# Fitting a Nanobody to an Acidic Face of an HMA Domain

Let's begin with a glutamate. It sits in a loop of our target, an HMA domain-containing protein from Mycobacteriales, where both CDR2 and the framework of our nanobody reach it. Nearby, the target's helices mix more acidic side chains with small, neutral ones.

Here is the target: MLPGTSHLHTLWGYGTYGLMRTTTVTVTGMSCGHCATSVREEITEIPGVRSVDVDLASGSVTIDSDSVLEAAAIKTAVKDAGYQLAS

And here is the starting nanobody: DVQLVESGGGLVQPGGSLRLSCAYSGSIHRIRTIDWYRQAPGKERELVAGITIHYAGGADSTNYADSVKGRFTISRDSAKNTVYLQMNSLKPEDTAVYYCNAKTRRRGEYYNYWGQGTQVTVSS

The predicted pose of the binder on its target:
Amino acid sequence: MLPGTSHLHTLWGYGTYGLMRTTTVTVTGMSCGHCATSVREEITEIPGVRSVDVDLASGSVTIDSDSVLEAAAIKTAVKDAGYQLAS
Amino acid sequence: DVQLVESGGGLVQPGGSLRLSCAYSGSIHRIRTIDWYRQAPGKERELVAGITIHYAGGADSTNYADSVKGRFTISRDSAKNTVYLQMNSLKPEDTAVYYCNAKTRRRGEYYNYWGQGTQVTVSS
């Protein structure tokens, strides 16, 4: 997605409202690259998710989406991948 | 998998109101739409109202059958994982079993899930 740039810059955290939101959650129990792939795949199924970045060392999962994501959708995606959100 | 539980049905006088609830659970991140259908005795099941769920914020999209527009309102409380059907100005012809339906999508495939139904009876 690379729009015409005369009015908008595709900078991180910048753009039209409703086009990009960043949500960071912590997922417990991920110990390998396969774990990260499963989490990424399930979260990508949520409508409006644009990218998912998983940091295995911290368990941090950073999600870019069109707007704010409902917490319940993130929770069930992580559960379906086989893991849990940190409380 | 997705599970749906309807509640709120009952007996009401013409002109009265009822609110139906459809609690959804399971792999809810896969749900694309939640619709209310109804089936009166001897009739085919018909769409009443539907809601398209937008998990990434914004207002959910709604649609209605012509026969209920202006009388019924579909809404969702995302904190409670529940879709409501507010039914006002009820008529005897609204008498039916009301069913909640969820359409899910996973890896390009669509799946349907149904609740057990809740009876609404509009009678004097």

The structures and binding effects you'll hear about may be plausible, but all are computed rather than measured. Numbering runs sequentially along each chain, with no antibody scheme. We always edit the nanobody, and the partners its residues touch always belong to the target.

## 1. A56S and R105K

Ala56, in CDR2, rests against Ser67 and shares a backbone hydrogen bond with it. Arg105, in CDR3, grazes Glu45. Predicted affinity shows no real departure from the starting design, which we keep. Ser56 still meets Ser67 without the bond, and Lys105 still grazes Glu45, so that bond may matter little.

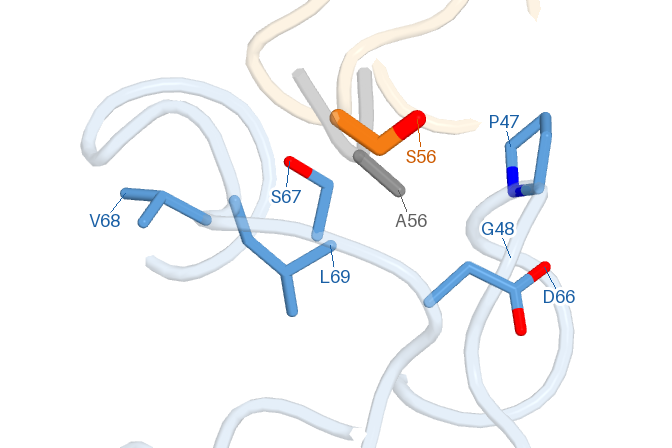
A56S near target residues Ser67 and Val68, with the old side chain gray, the new one orange and the target's residues blue. These views use one predicted model apiece and draw its polar contacts as dashes; the text counts only contacts that most of the models share.

## 2. Y55F and G57I

In CDR2, Tyr55 lies against Ile46, Pro47, Glu70 and Ala73, and Gly57 bonds to Val68, backbone to backbone. When these edits are introduced, the modelled complex is far tighter, and we carry both forward.

Phe55 keeps tyrosine's backbone bond to Glu70 but leans only on Glu70 and Ala73. Ile57 exchanges glycine's bond for packing against Val68. Shedding a hydroxyl and burying more nonpolar surface could both help, and we cannot divide the credit.

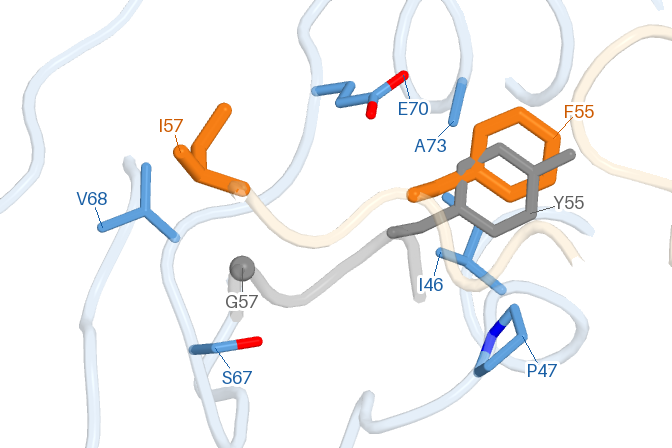
Y55F and G57I among target residues Pro47, Val68, Glu70 and Ala73.

## 3. R30N and H54M

Arg30, in CDR1, forms salt bridges with Glu42 and Asp80, while His54, in CDR2, brushes Pro47. According to the prediction, this variant binds far worse than the best design so far. No reliable arrangement emerges. Short, neutral asparagine probably cannot replace arginine between those acids, though methionine may contribute.

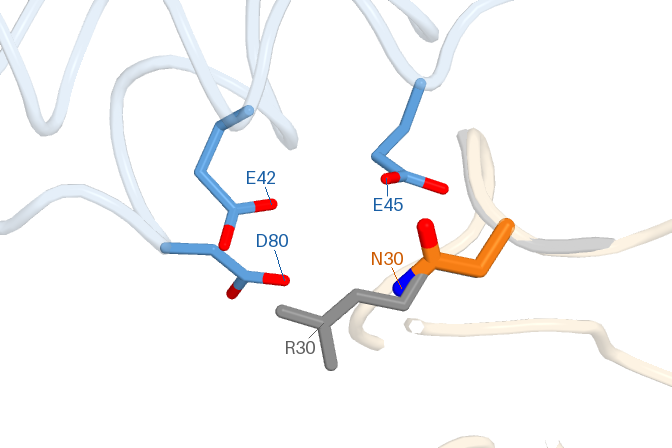
R30N laid onto the earlier design's pose, near target residues Glu42, Glu45 and Asp80.

## 4. G26T and R32Y

In CDR1, Gly26 just reaches Thr76, and Arg32 hydrogen-bonds to the backbone of Glu45 while resting on Pro47. Expected affinity declines steeply from the best design so far, and the nanobody's placement becomes uncertain. Tyrosine may fail to reproduce arginine's bond, or the loop may need glycine's flexibility.

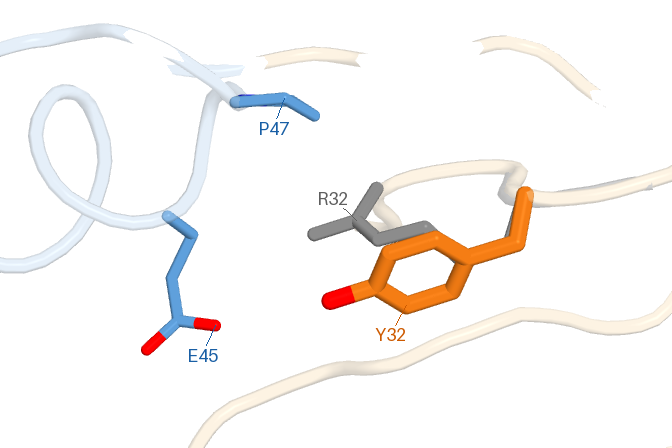
R32Y superimposed on the earlier pose, beside target residues Glu45 and Pro47.

## 5. T52E and F55Y

Thr52, in CDR2, has no consistent partner, and Phe55 leans on Glu70 and Ala73. With these edits, the computed complex is far weaker. Tyr55 shifts toward Ile46 and Pro47, and the nanobody's His29 loses backbone-mediated bonds with Thr76 and Ala77. Glu52 finds no partner either, but its charge may be unwelcome near an acidic surface.

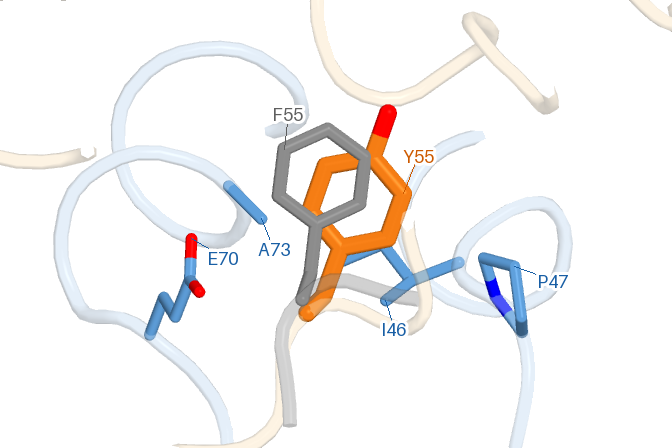
F55Y with target residues Ile46, Pro47, Glu70 and Ala73.

## 6. I28N and F55Y

Ile28, in CDR1, sits against Thr76, and Phe55 against Glu70 and Ala73. The prediction has this variant binding far worse than the best design so far, with no trustworthy structure. Both edits add polarity where nonpolar side chains meet the target, which may make burial costlier.

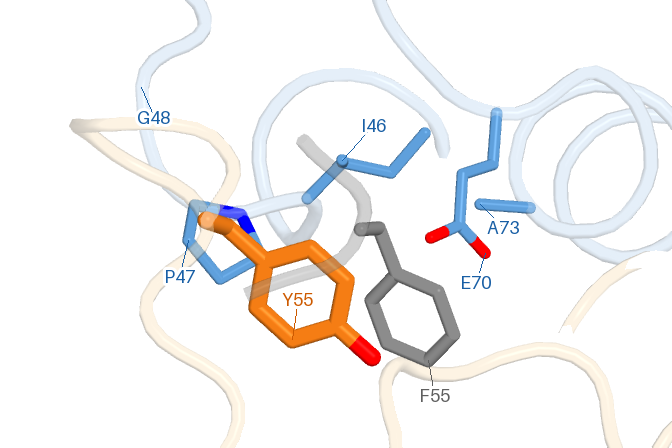
F55Y laid onto the earlier pose, near target residues Ile46, Pro47, Glu70 and Ala73.

## 7. H29F and R107K

His29, in CDR1, nestles among Ile46, Ala73, Thr76, Ala77 and Asp80, hydrogen-bonding to Glu42, Thr76 and the backbone of Ala77. Arg107, in CDR3, pairs with Glu41. Predicted affinity improves over the best design so far, so both edits stay.

Phe29 gives up the side-chain bonds, keeps a backbone bond to Thr76, and extends its packing to Glu42 and Glu45. Lys107 loses the salt bridge and only skims Glu45. Filling this pocket plausibly outweighs the polar contacts, although neither edit is tested alone.

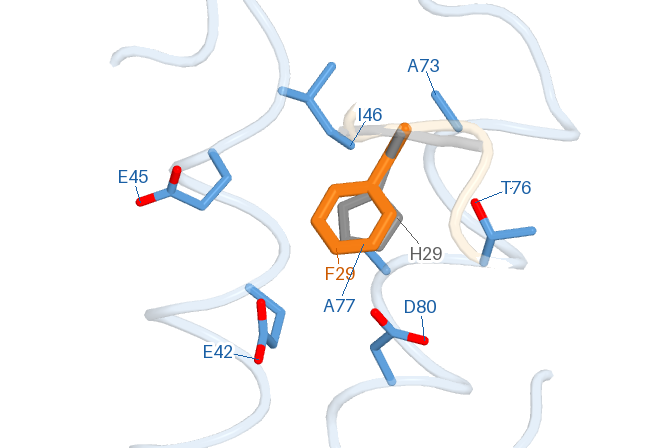
H29F amid target residues Glu42, Glu45, Ile46, Ala73, Thr76, Ala77 and Asp80.

## 8. I28W and A56V

Ile28 rests on Thr76, and Ala56 now lightly touches Ser67, Val68 and Glu70. When both grow larger, the modelled complex is far weaker. Its geometry is too uncertain to read, but either side chain might crowd the interface.

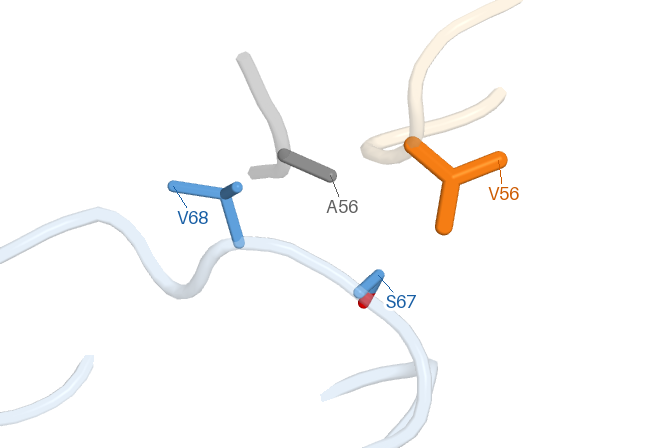
A56V beside target residues Ser67 and Val68.

## 9. F29H and F55Y

Phe29 fills the pocket between the target's helices, and Phe55 covers Glu70 and Ala73. Restoring the original residues is predicted to give far worse binding than the best design so far.

His29 regains bonds to Glu42 and Thr76, and Tyr55 moves toward Ile46 and Pro47. The nanobody's Arg106 even gains a salt bridge to Glu42, and its Lys107 a backbone bond to Glu45. Such polar contacts may not repay the cost of stripping away water.

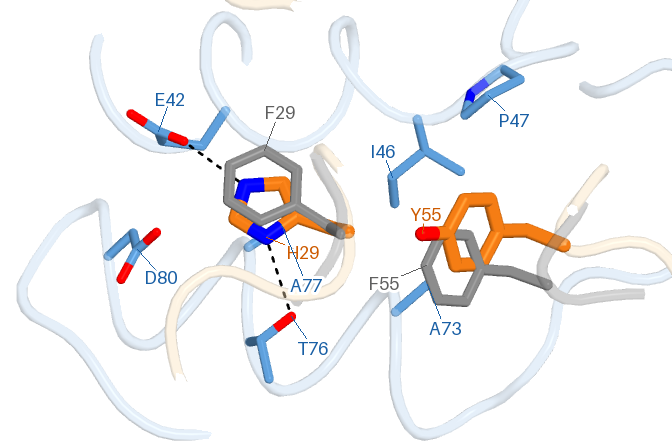
F29H and F55Y with target residues including Glu42, Pro47, Ala73 and Thr76.

## 10. I28K and R30L

Ile28 contacts Thr76, and Arg30 bridges Glu42 and Asp80. Computed affinity falls far below the best design so far, and no dependable pose appears. Leucine cannot form salt bridges, and a positive charge two positions earlier apparently offers no rescue.

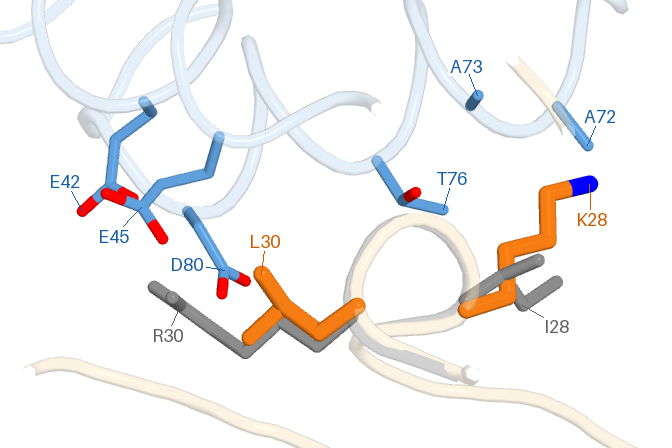
R30L and I28K overlaid on the earlier pose, near target residues Glu42, Thr76 and Asp80.

## 11. F55W and R106K

Phe55 lies on Glu70 and Ala73, while Arg106, in CDR3, currently has no stable partner. Once these edits are made, the predicted complex is far tighter, and this becomes the best design so far.

Trp55 keeps the same partners and backbone bond, and Lys106 merely brushes Glu45. Elsewhere on the nanobody, Ile57 gains a backbone bond with Val68 and packing against Glu70, and framework Ser78 hydrogen-bonds to Glu70. The larger ring may seat CDR2 better, though we cannot exclude help from lysine.

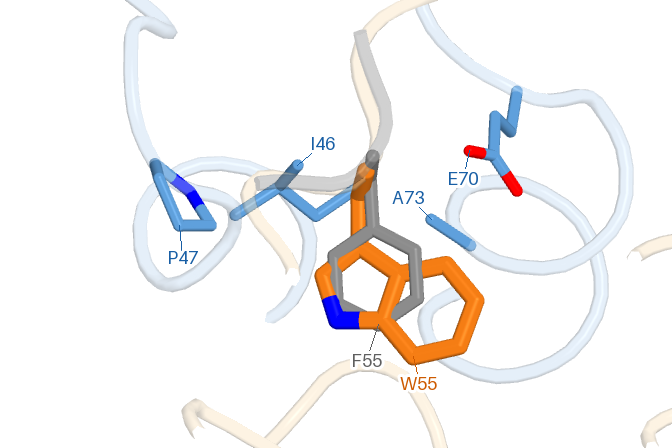
F55W among target residues Ile46, Pro47, Glu70 and Ala73.

## 12. F29H and A56G

Phe29 occupies its pocket, and Ala56 skims the target loop from Ser67 to Glu70. According to the prediction, this variant binds worse than the best design so far. His29 bonds to Glu42 and Thr76 but leaves Glu45, and the nanobody's Ile28 picks up Ala72. Gly56 remains peripheral, so poorer pocket packing or a looser loop could be responsible.

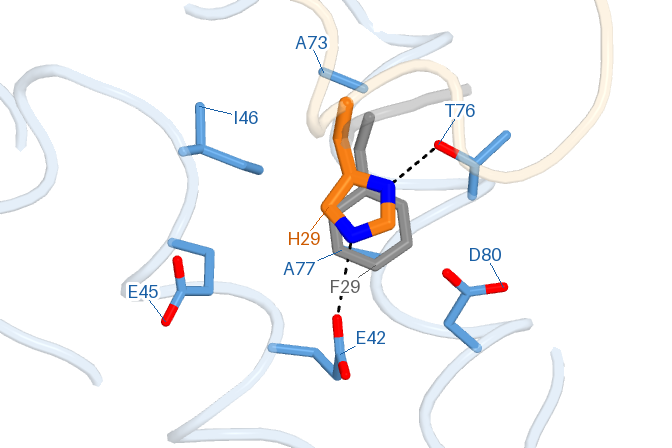
F29H with target residues including Glu42, Glu45 and Thr76.

## 13. H54M and A56T

His54 grazes Pro47, and Ala56 grazes the target loop around Val68. Expected affinity drops sharply from the best design so far. Neither new residue holds a steady contact, and the nanobody's Phe29 loses touch with Glu42. These small contact changes don't explain so large a decline.

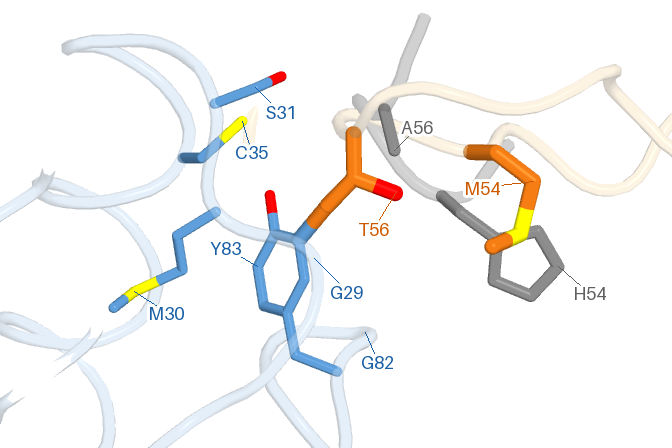
A56T and H54M, with the old binder laid onto the new pose and target residues Met30, Ser31, Cys35 and Tyr83 drawn.

## 14. S27G and F29P

Ser27, in CDR1, hydrogen-bonds to Asp80, and Phe29 fills the pocket with its backbone bonded to Thr76. With these edits, the modelled complex is far weaker and has no clear arrangement. Proline lacks both the aromatic ring and a backbone NH, and glycine lacks serine's hydroxyl, so CDR1 may lose shape as well as contacts.

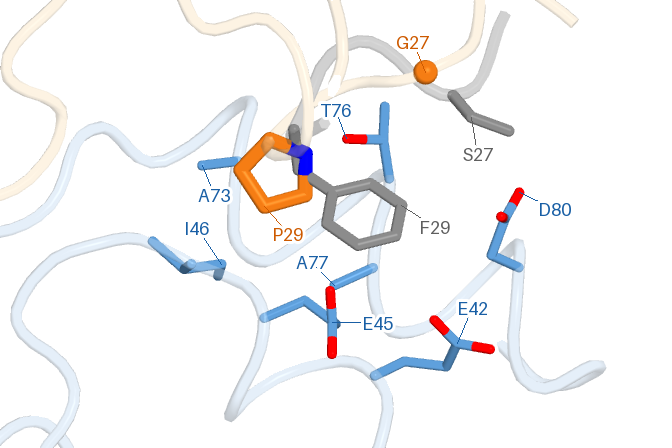
F29P and S27G placed on the earlier pose, near target residues Glu42, Thr76 and Asp80.

## 15. F29H and W55Y

Phe29 sits between the helices, and Trp55 on Glu70 and Ala73. This variant is predicted to bind far worse than the best design so far. His29 resumes its polar contacts, Tyr55 again favors Ile46 and Pro47, and the nanobody's Ile57 loses its hold on Val68 and Glu70. That supports the idea that position 55 helps place the rest of CDR2.

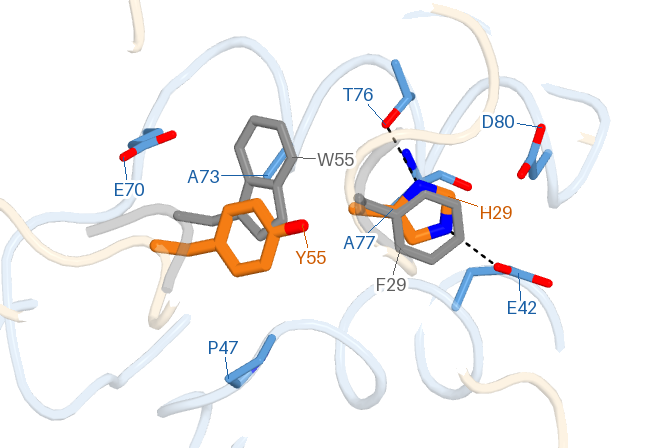
F29H and W55Y with target residues including Glu42, Pro47, Glu70 and Thr76.

## 16. F29L and R30P

Phe29 packs the pocket, next to Arg30's salt bridges with Glu42 and Asp80. Computed affinity shows a large decline from the best design so far, leaving no credible pose. Proline removes the charge and may distort the loop, so we learn little about leucine itself.

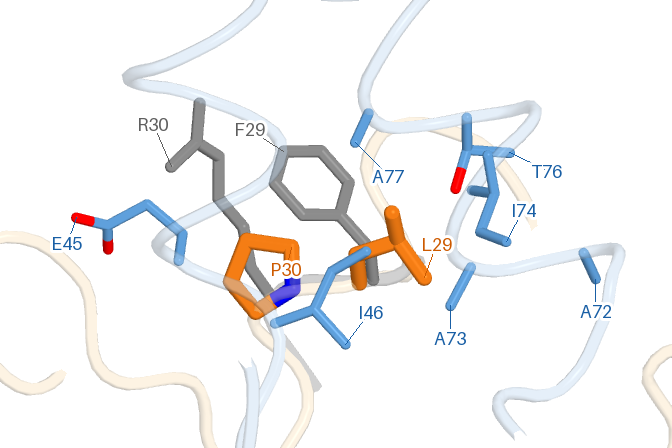
F29L and R30P laid onto the earlier pose, near target residues Glu45, Ile46, Ala73 and Thr76.

## 17. F29H and I57G

Phe29 is in its pocket, while Ile57 touches Val68 and Glu70 and bonds to Val68's backbone. When both revert, the predicted complex is weaker.

His29 again trades Glu45 packing for hydrogen bonds. Gly57 leaves Val68, and the nanobody's Ser78 loses its bond to Glu70. Its Trp55 now reaches Ile46, and its Ala56 bonds to Pro47's backbone. CDR2 seems to slide without isoleucine, though histidine may share the cost.

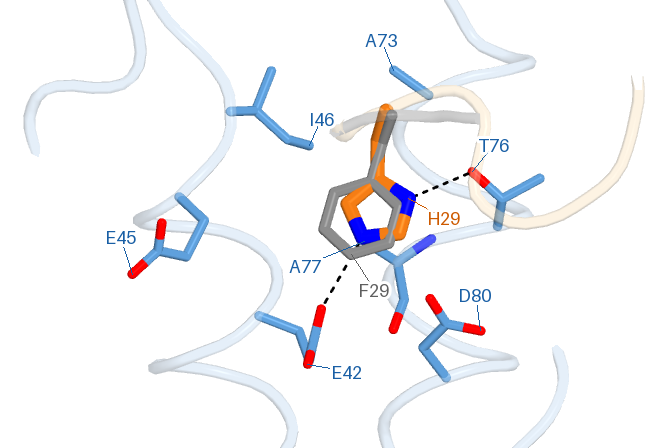
F29H surrounded by target residues including Glu42, Ile46, Thr76 and Ala77.

## 18. F29W and R30K

Phe29's pocket partners include Ile46, and Arg30 pairs with Glu42 and Asp80. By the prediction, this variant binds far worse than the best design so far. Trp29 gains a hydrogen bond to Asp80 but loses Ile46 and the backbone bond to Thr76. Lys30 scarcely reaches Glu42. Tryptophan may be too bulky here, and lysine's single amine probably cannot span the acids as arginine's broad guanidinium does.

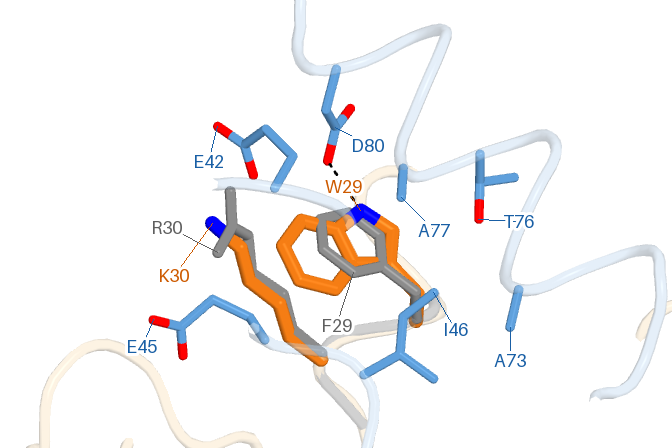
F29W and R30K with target residues including Glu42, Ile46, Thr76 and Asp80.

## What this target wants

The overall best is variant 11, which carries H29F, Y55W, G57I, R106K and R107K and is predicted to bind far better than the start, with a confidently modelled interface.

Here is its sequence: DVQLVESGGGLVQPGGSLRLSCAYSGSIFRIRTIDWYRQAPGKERELVAGITIHWAIGADSTNYADSVKGRFTISRDSAKNTVYLQMNSLKPEDTAVYYCNAKTRKKGEYYNYWGQGTQVTVSS

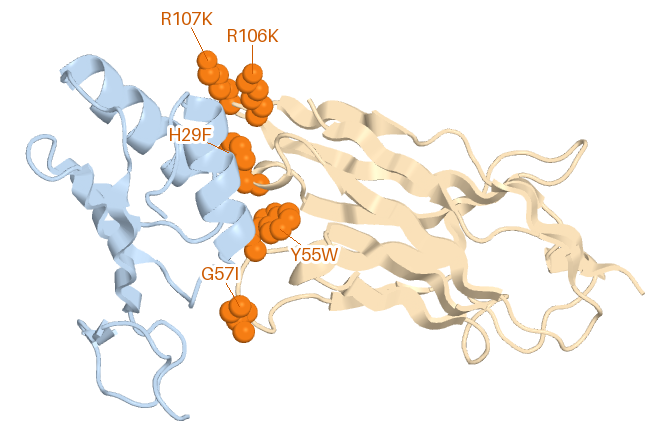
The whole final complex, with the target pale blue, the binder pale orange and side chains that differ from the start as orange spheres.

Our edits come in pairs, so each position's preference is an inference. Against the target's helices, the predictions favor phenylalanine at binder position 29 and arginine at 30, spanning Glu42 and Asp80. The binder's Ser27, Ile28 and Arg32 support them.

Along the target's Glu70 loop, they favor an aromatic ring without a hydroxyl at 55, preferably tryptophan, and nonpolar isoleucine at 57. Framework Arg76 and Ser78 engage the glutamate we began with, although the binder's Asp60 leaves a like charge nearby. CDR3 appears more forgiving, accepting lysine for arginine.

The predictions disfavor variants that replace Phe29 or Arg30, return tyrosine to 55, put proline in CDR1, or make position 28 polar or bulky. On this acidic face, they reward well-fitted nonpolar side chains beside well-placed arginines more than extra polar contacts alone.